The target is GH17692 from Drosophila grimshawi: MADQYEVLESLALQESVETEILDKCRQSPNGATNMAELLADKRSHIAMPGIYLMAAMNLCSQGKVRVQQKGQHLTEDASTADNLIITLLN

The starting binder is a nanobody: QVQLVESGGGLVQAGGSLRLSCAASGYTSSIKYIGWFRQAPGKEREGVAAMDGGGGHPLYADSVKGRFTISRDKGKNTVYLQMDSLKPEDTATYYCAALTQVRGNDLEAQWGQGTQVTVSS

Predicted starting complex, target first:
Amino acid sequence: MADQYEVLESLALQESVETEILDKCRQSPNGATNMAELLADKRSHIAMPGIYLMAAMNLCSQGKVRVQQKGQHLTEDASTADNLIITLLN
Amino acid sequence: QVQLVESGGGLVQAGGSLRLSCAASGYTSSIKYIGWFRQAPGKEREGVAAMDGGGGHPLYADSVKGRFTISRDKGKNTVYLQMDSLKPEDTATYYCAALTQVRGNDLEAQWGQGTQVTVSS
Repeated sequence: MADQYEVLESLALQESVETEILDKCRQSPNGATNMAELLADKRSHIAMPGIYLMAAMNLCSQGKVRVQQKGQHLTEDASTADNLIITLLN
Repeated sequence: QVQLVESGGGLVQAGGSLRLSCAASGYTSSIKYIGWFRQAPGKEREGVAAMDGGGGHPLYADSVKGRFTISRDKGKNTVYLQMDSLKPEDTATYYCAALTQVRGNDLEAQWGQGTQVTVSS
């Protein structure tokens, strides 16, 4: 029972994060968002950067987004991936 | 340009352990992030664990935290997923995946063919 709830919560969170990323892209004039914007109000949760990275990887593999790494001088923390740019694909 | 090959899957009883391997070949210096994903029948694929290509901090899904450990052997371009305290709900096809730098700042996803893990009660 506890394992079912844990698995369900993990999958539901990933699906909601994927939806959030796509919605942010659709609302942007250039069809793009970035990890810094996505995580701006979520950094207190230690698991959130990893969940967002893995969600972006999954969307990229599905052909829904392109991922780019830009802004090289501002990202000295290898654990955050803040400079990743996520762009919606048609 | 980068090829990923998974191994180490199999059948194991609940409470047991397995160690998955992901051997990377080709232009492995282009790997920026690498990780493990899984997909159970009838469910969407979910991220399990990831790390940056430089050996940064490992990142885990909440469902596997404390039970699974991602690690890397830089000398052999191999990434591992140590899976302990396995549960039937961990039954899935496990995929190795990487975001690789291809041109300028563009990243592309590369995926292995997957390895099956089945956990019996």

The site spans target helices, including the hydrophobic L53, M54 and M57 and the polar N58 and S61, strands carrying R66 to Q69 and L84, and loop residues between K70 and D82. Numbering runs sequentially along each chain, not by an antibody scheme. None of these binders has been made or tested; all structures and binding effects are predictions. Each trial mutates the working design, the best binder up to that point.

## Trial 1

How does A50→G + L107→F affect binding?

Result: Predicted binding is greatly impaired. In the starting binder, A50 in CDR2 rests against target M54, while L107 in CDR3 lies against target V67 and shares a backbone hydrogen bond with it. The variant cannot be placed reliably on the target. Losing a methyl group at 50 or crowding 107 with a ring could each be responsible.

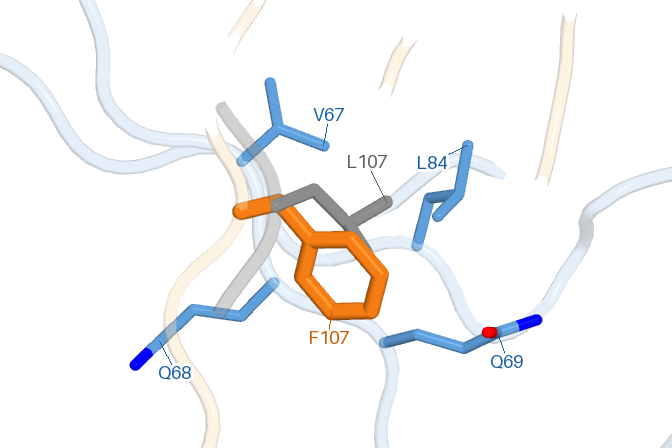
L107→F overlaid on the earlier pose, with the old side chain gray, the new one orange, and target V67, Q68, Q69 and L84 blue. Here and below, any dashes link polar atoms that lie close in one sampled model; some don't hold up in repeat predictions, and the text doesn't count them.

## Trial 2

Would N105→S help or hurt the interaction?

Result: Neither, really, in the prediction. This CDR3 residue keeps its backbone hydrogen bond to target Q69, while its packing shifts from Q69 to target K70. A bond between backbones needs no particular side chain, which may explain the tolerance. N105 stays.

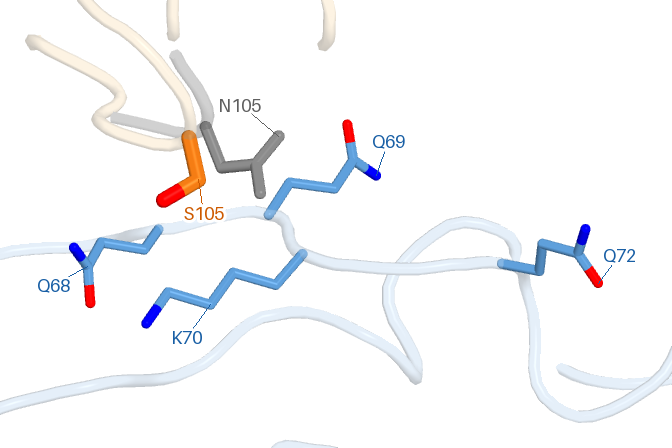
N105→S beside target Q68, Q69, K70 and Q72.

## Trial 3

Is D52→Y + L99→R a stronger binder than the working design?

Result: No, it is predicted to be much weaker. Binder D52 in CDR2 only grazes target A78, whereas L99 in CDR3 sits against target M57. No dependable complex emerges for the variant. Putting a charge against methionine is a plausible cost, but the bulky tyrosine may also contribute.

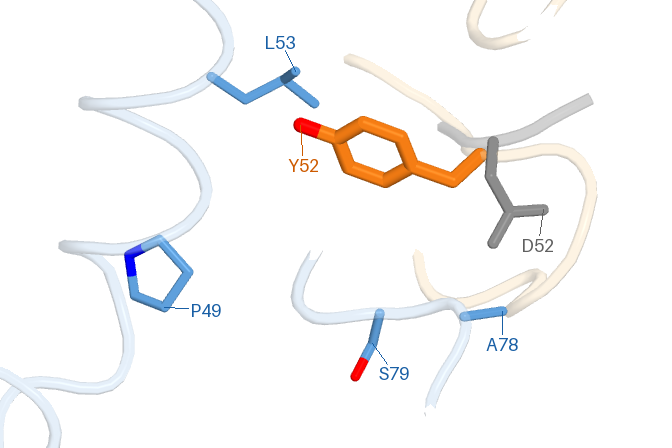
D52→Y overlaid on the earlier pose, near target P49, L53, A78 and S79.

## Trial 4

Is Y33→V a poorer binder than the working design?

Result: Yes, it is expected to bind more poorly. Binder Y33 in CDR1 lies against the hydrophobic target residues L53 and L84. Valine is hydrophobic too, but may be too short to span them. Its own contacts are uncertain.

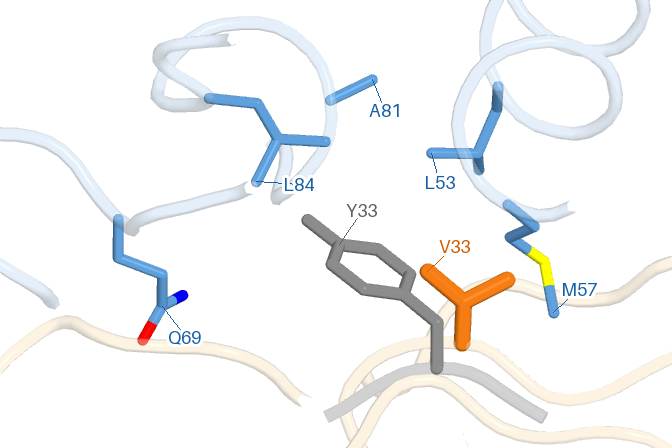
Y33→V among target L53, M57, Q69, A81 and L84.

## Trial 5

Does Y33→W raise, lower or preserve binding?

Result: It preserves predicted binding. Tryptophan still covers target L53 and L84, reaches T80 and A81, and hydrogen-bonds to Q69. Binder L107 also gains contact with target Q68 and Q69. Another large aromatic ring seems to suit the patch, but the added contacts bring no clear benefit, so Y33 stays.

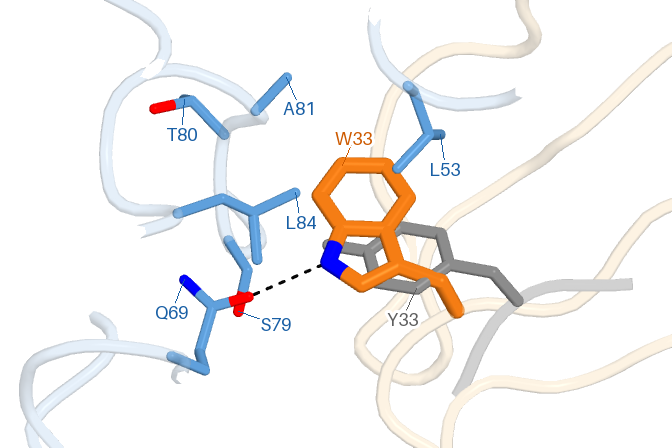
Y33→W among target L53, Q69, T80, A81 and L84.

## Trial 6

What is the binding outcome of Y33→M?

Result: Computed binding is impaired. Tyrosine's packing against target L53 and L84 gives way to an uncertain arrangement. Methionine is longer than valine, so the patch may need a broad, rigid ring as well as reach.

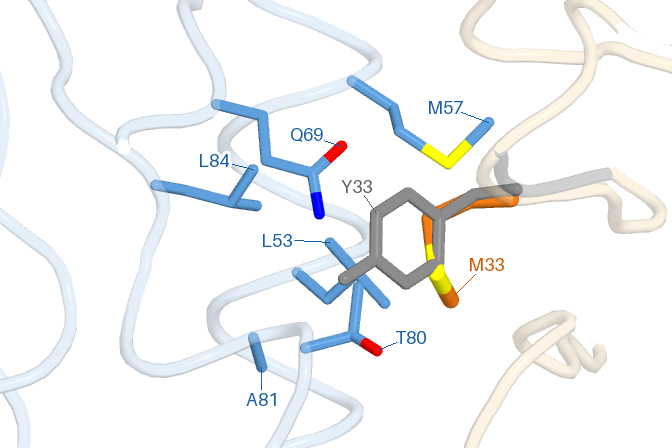
Y33→M among target L53, M57, Q69 and L84.

## Trial 7

Would D106→E help or hurt?

Result: Neither, by prediction. Binder D106 in CDR3 hydrogen-bonds to target Q68, while the longer glutamate leans on target R66 instead. The charge is conserved and the exchange appears roughly even. D106 is retained.

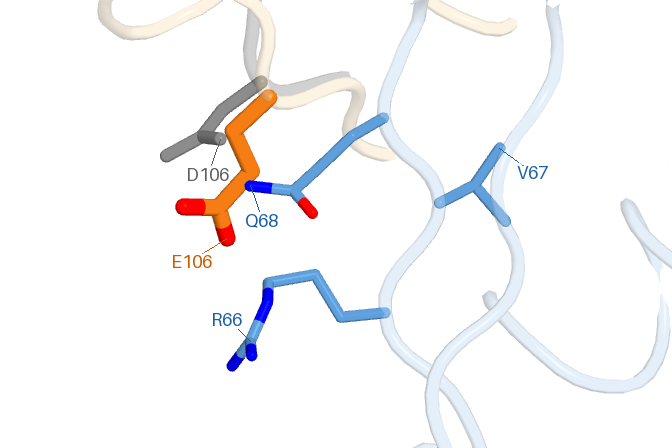
D106→E beside target R66, V67 and Q68.

## Trial 8

Does Y33→L bind more strongly than the working design?

Result: No, its modelled binding is far weaker. Leucine might seem a natural partner for target L53 and L84, yet the variant finds no convincing fit. This again suggests a need for an aromatic ring, though the contacts do not explain why leucine fares worse than valine or methionine.

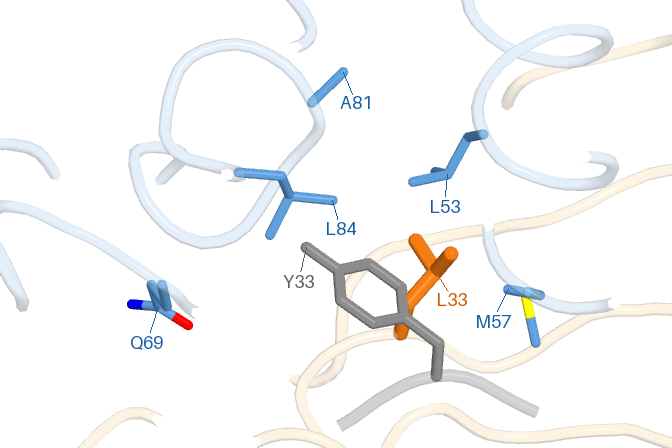
Y33→L among target L53, M57, Q69, A81 and L84.

## Trial 9

Is N105→Q a poorer binder than the working design?

Result: No, it is predicted to be equivalent. Glutamine keeps the backbone bond and packing with target Q69 and also touches target K70. As with serine, resizing this neutral polar side chain seems to matter little, and the mutation is not kept.

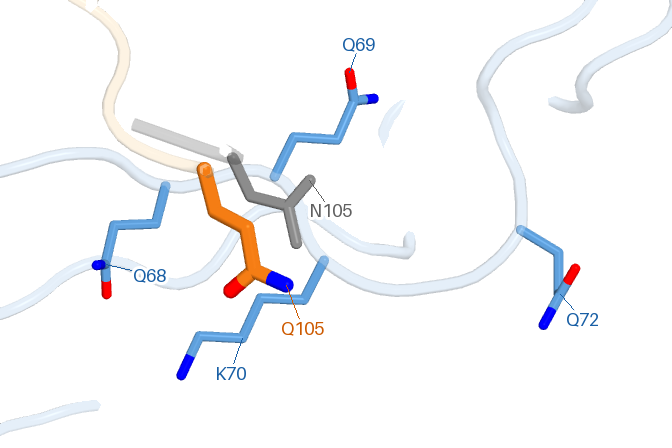
N105→Q beside target Q68, Q69, K70 and Q72.

## Trial 10

Is binding raised, lowered or preserved by L107→W?

Result: Predicted binding is sharply lowered. Leucine fits against target V67 right where the two backbones pair, and with tryptophan the complex is poorly defined. The larger side chain may prevent the close approach that this pairing requires.

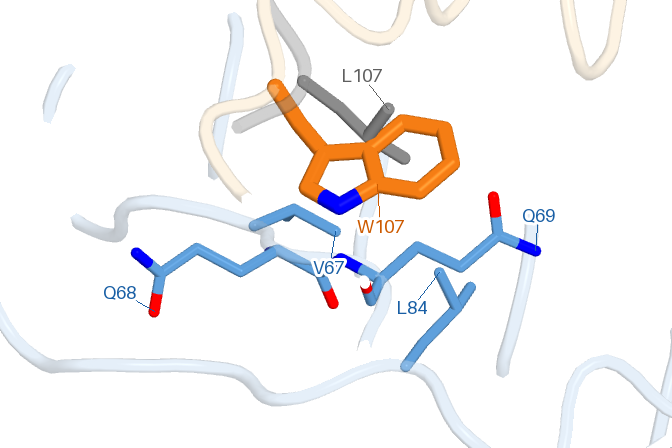
L107→W overlaid on the earlier pose, near target V67, Q68, Q69 and L84.

## Trial 11

How does binding respond to L107→Y?

Result: It is severely impaired in the prediction. Leucine's contacts with target V67 have no reliable counterpart in the variant. Tyrosine and tryptophan together suggest too little room for a ring, which also fits the phenylalanine variant in trial 1. The starting binder remains the working design.

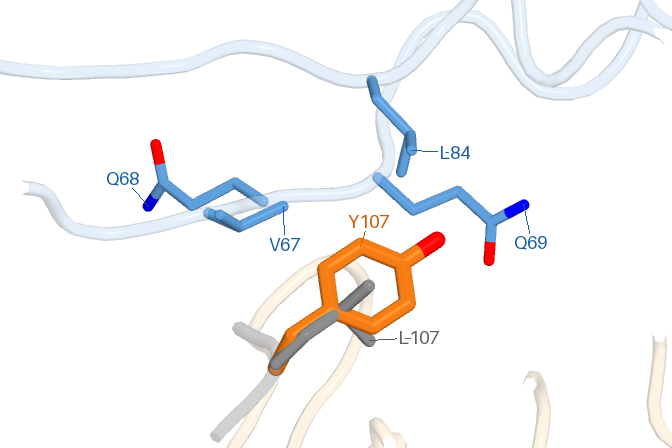
L107→Y overlaid on the earlier pose, near target V67, Q68, Q69 and L84.

## Trial 12

Would D52→R + L59→F help or hurt the interaction?

Result: The pair is predicted to help. In CDR2, F59 rests on target G50 as leucine did, and glycine's lack of a side chain may leave room for a flat ring. Where D52 brushed target A78, R52 also skims T75, T80 and A81, bringing positive charge toward an acidic loop. Binder L107 gains contact with target Q68. Neither mutation can be credited alone, and both enter the working design.

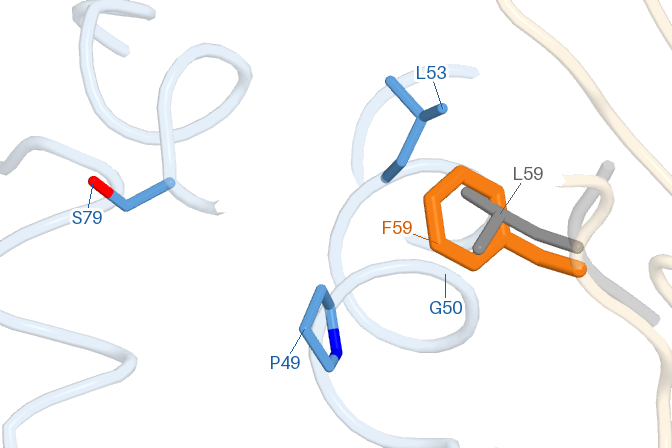
L59→F beside target P49, G50, L53 and S79.

## Trial 13

Is R52→K a stronger binder than the new working design?

Result: No, computed binding is equivalent. Lysine lightly touches target T80, A81 and D82, on the same loop that arginine skims. Either positive side chain seems acceptable in this loose contact, and R52 stays.

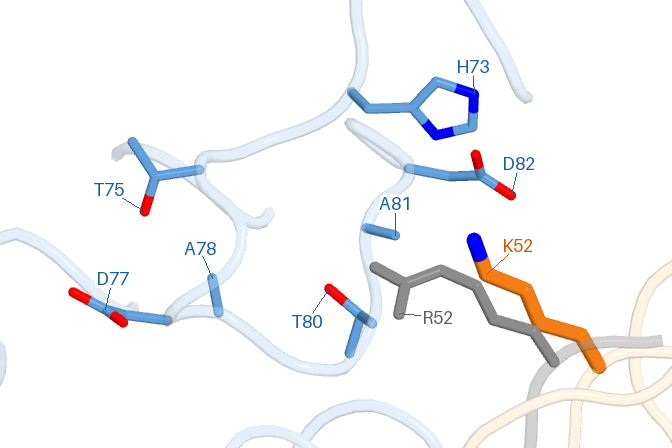
R52→K near target T75, D77, A78, T80, A81 and D82.

## Trial 14

Is N105→D a poorer binder than the working design?

Result: No, it is predicted to be a better one. Aspartate keeps the backbone pairing and packing with target Q69 and adds contact with target K70. Serine and glutamine reach that lysine without benefit, albeit in the starting binder, so the negative charge may be what counts. Elsewhere, target D82 gains a hydrogen bond from binder Y33 and a salt bridge with binder R52, which may contribute, while binder L107 loses contact with target Q68. D105 is carried forward.

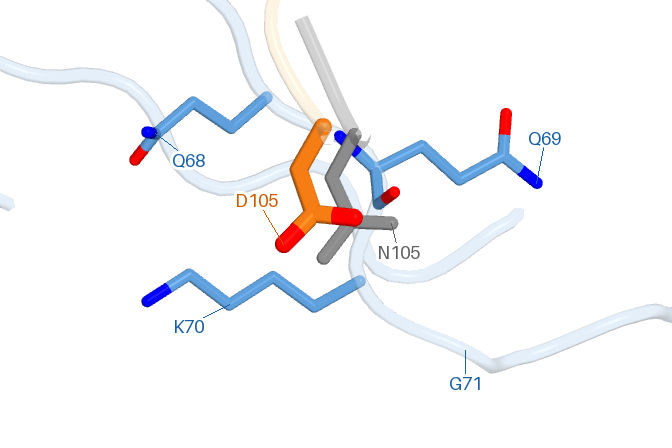
N105→D beside target Q68, Q69, K70 and G71.

## Trial 15

Does A97→K raise, lower or preserve binding?

Result: It raises predicted binding. Alanine at the base of CDR3 scarcely reaches target M57. Lysine extends to hydrogen-bond with target N58 and S61 and lies against S61, so its length and polar tip probably suit this part of the helix. Binder Y33 gains contact with target M57, and binder F37 with target N58, although binder R45 loses its backbone hydrogen bond to target Q14. K97 joins the working design.

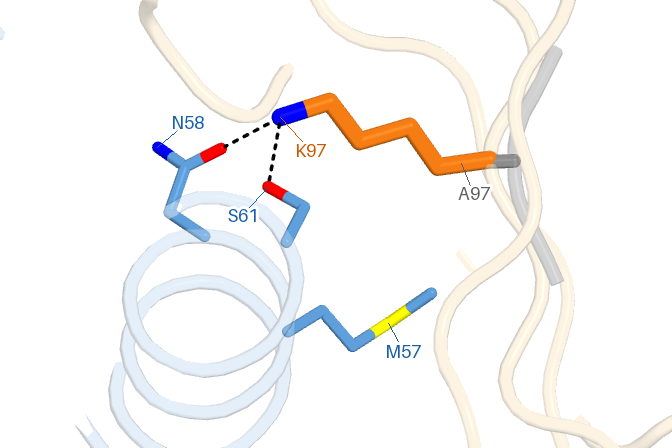
A97→K beside target M57, N58 and S61.

## Trial 16

What does Y33→R + L107→W do to binding?

Result: Modelled binding is greatly impaired. Binder Y33 now covers target L53, M57 and L84 and hydrogen-bonds to Q69, while binder L107 pairs with target V67 and also touches Q69. The variant's placement is unreliable. Arginine brings charge to a hydrophobic patch, but L107→W is very damaging alone in trial 10, so arginine's share is unknown. Neither is kept.

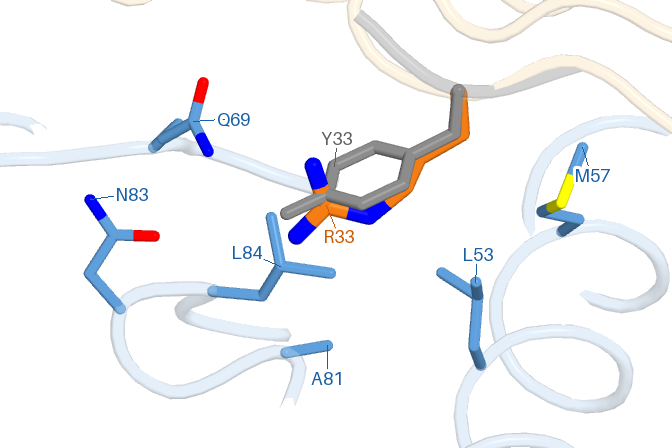
Y33→R overlaid on the earlier pose, near target L53, M57, Q69 and L84.

## Trial 17

Would L99→P help or hurt?

Result: It is expected to hurt badly. Binder L99 nestles against target M57 and C60, and the proline variant yields no trustworthy complex. Proline has less reach and restricts the backbone, so it may both remove packing and distort CDR3. L99 stays.

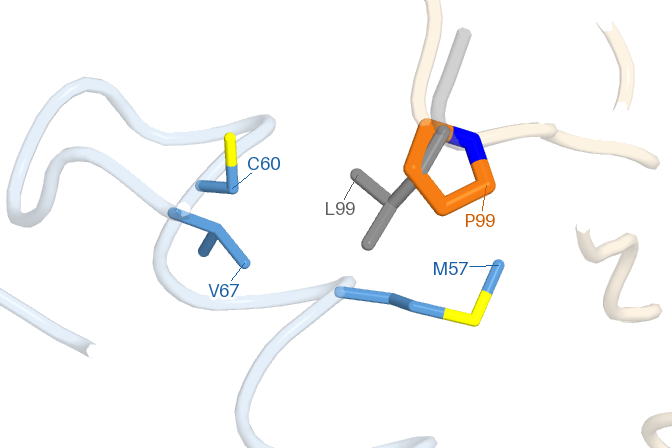
L99→P overlaid on the earlier pose, near target M57, C60 and V67.

## The final design

The best design carries D52→R + L59→F + A97→K + N105→D. It is predicted to bind far better than the starting nanobody, with a confidently modelled interface. In it, binder R52 hydrogen-bonds to the backbone of target T80, and the links to target D82 from trial 14 are no longer seen.

Its sequence is: QVQLVESGGGLVQAGGSLRLSCAASGYTSSIKYIGWFRQAPGKEREGVAAMRGGGGHPFYADSVKGRFTISRDKGKNTVYLQMDSLKPEDTATYYCKALTQVRGDDLEAQWGQGTQVTVSS

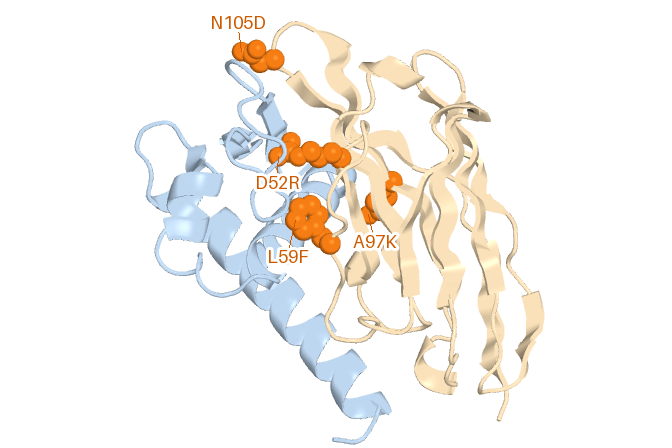
The final complex, with the target pale blue, the binder pale orange, and side chains that differ from the start as orange spheres.

## What this target wants

The predictions favor hydrophobic cover for target L53, M54, M57 and L84, supplied by a large aromatic at binder position 33 together with F37, A50 and L99. Along the target strand, they favor backbone pairing through binder positions 105 and 107, with leucine at 107 and aspartate at 105, beside target K70. Position 106 accepts either acidic residue.

Around this core, they favor lysine at binder position 97, reaching target N58 and S61, and phenylalanine at 59 combined with arginine or lysine at 52. They disfavor valine, methionine or leucine at 33, aromatic rings at 107 and proline at 99. Arginine at 33 or 99, glycine at 50 and tyrosine at 52 appear only in poorly performing pairs, so the case against each is less certain.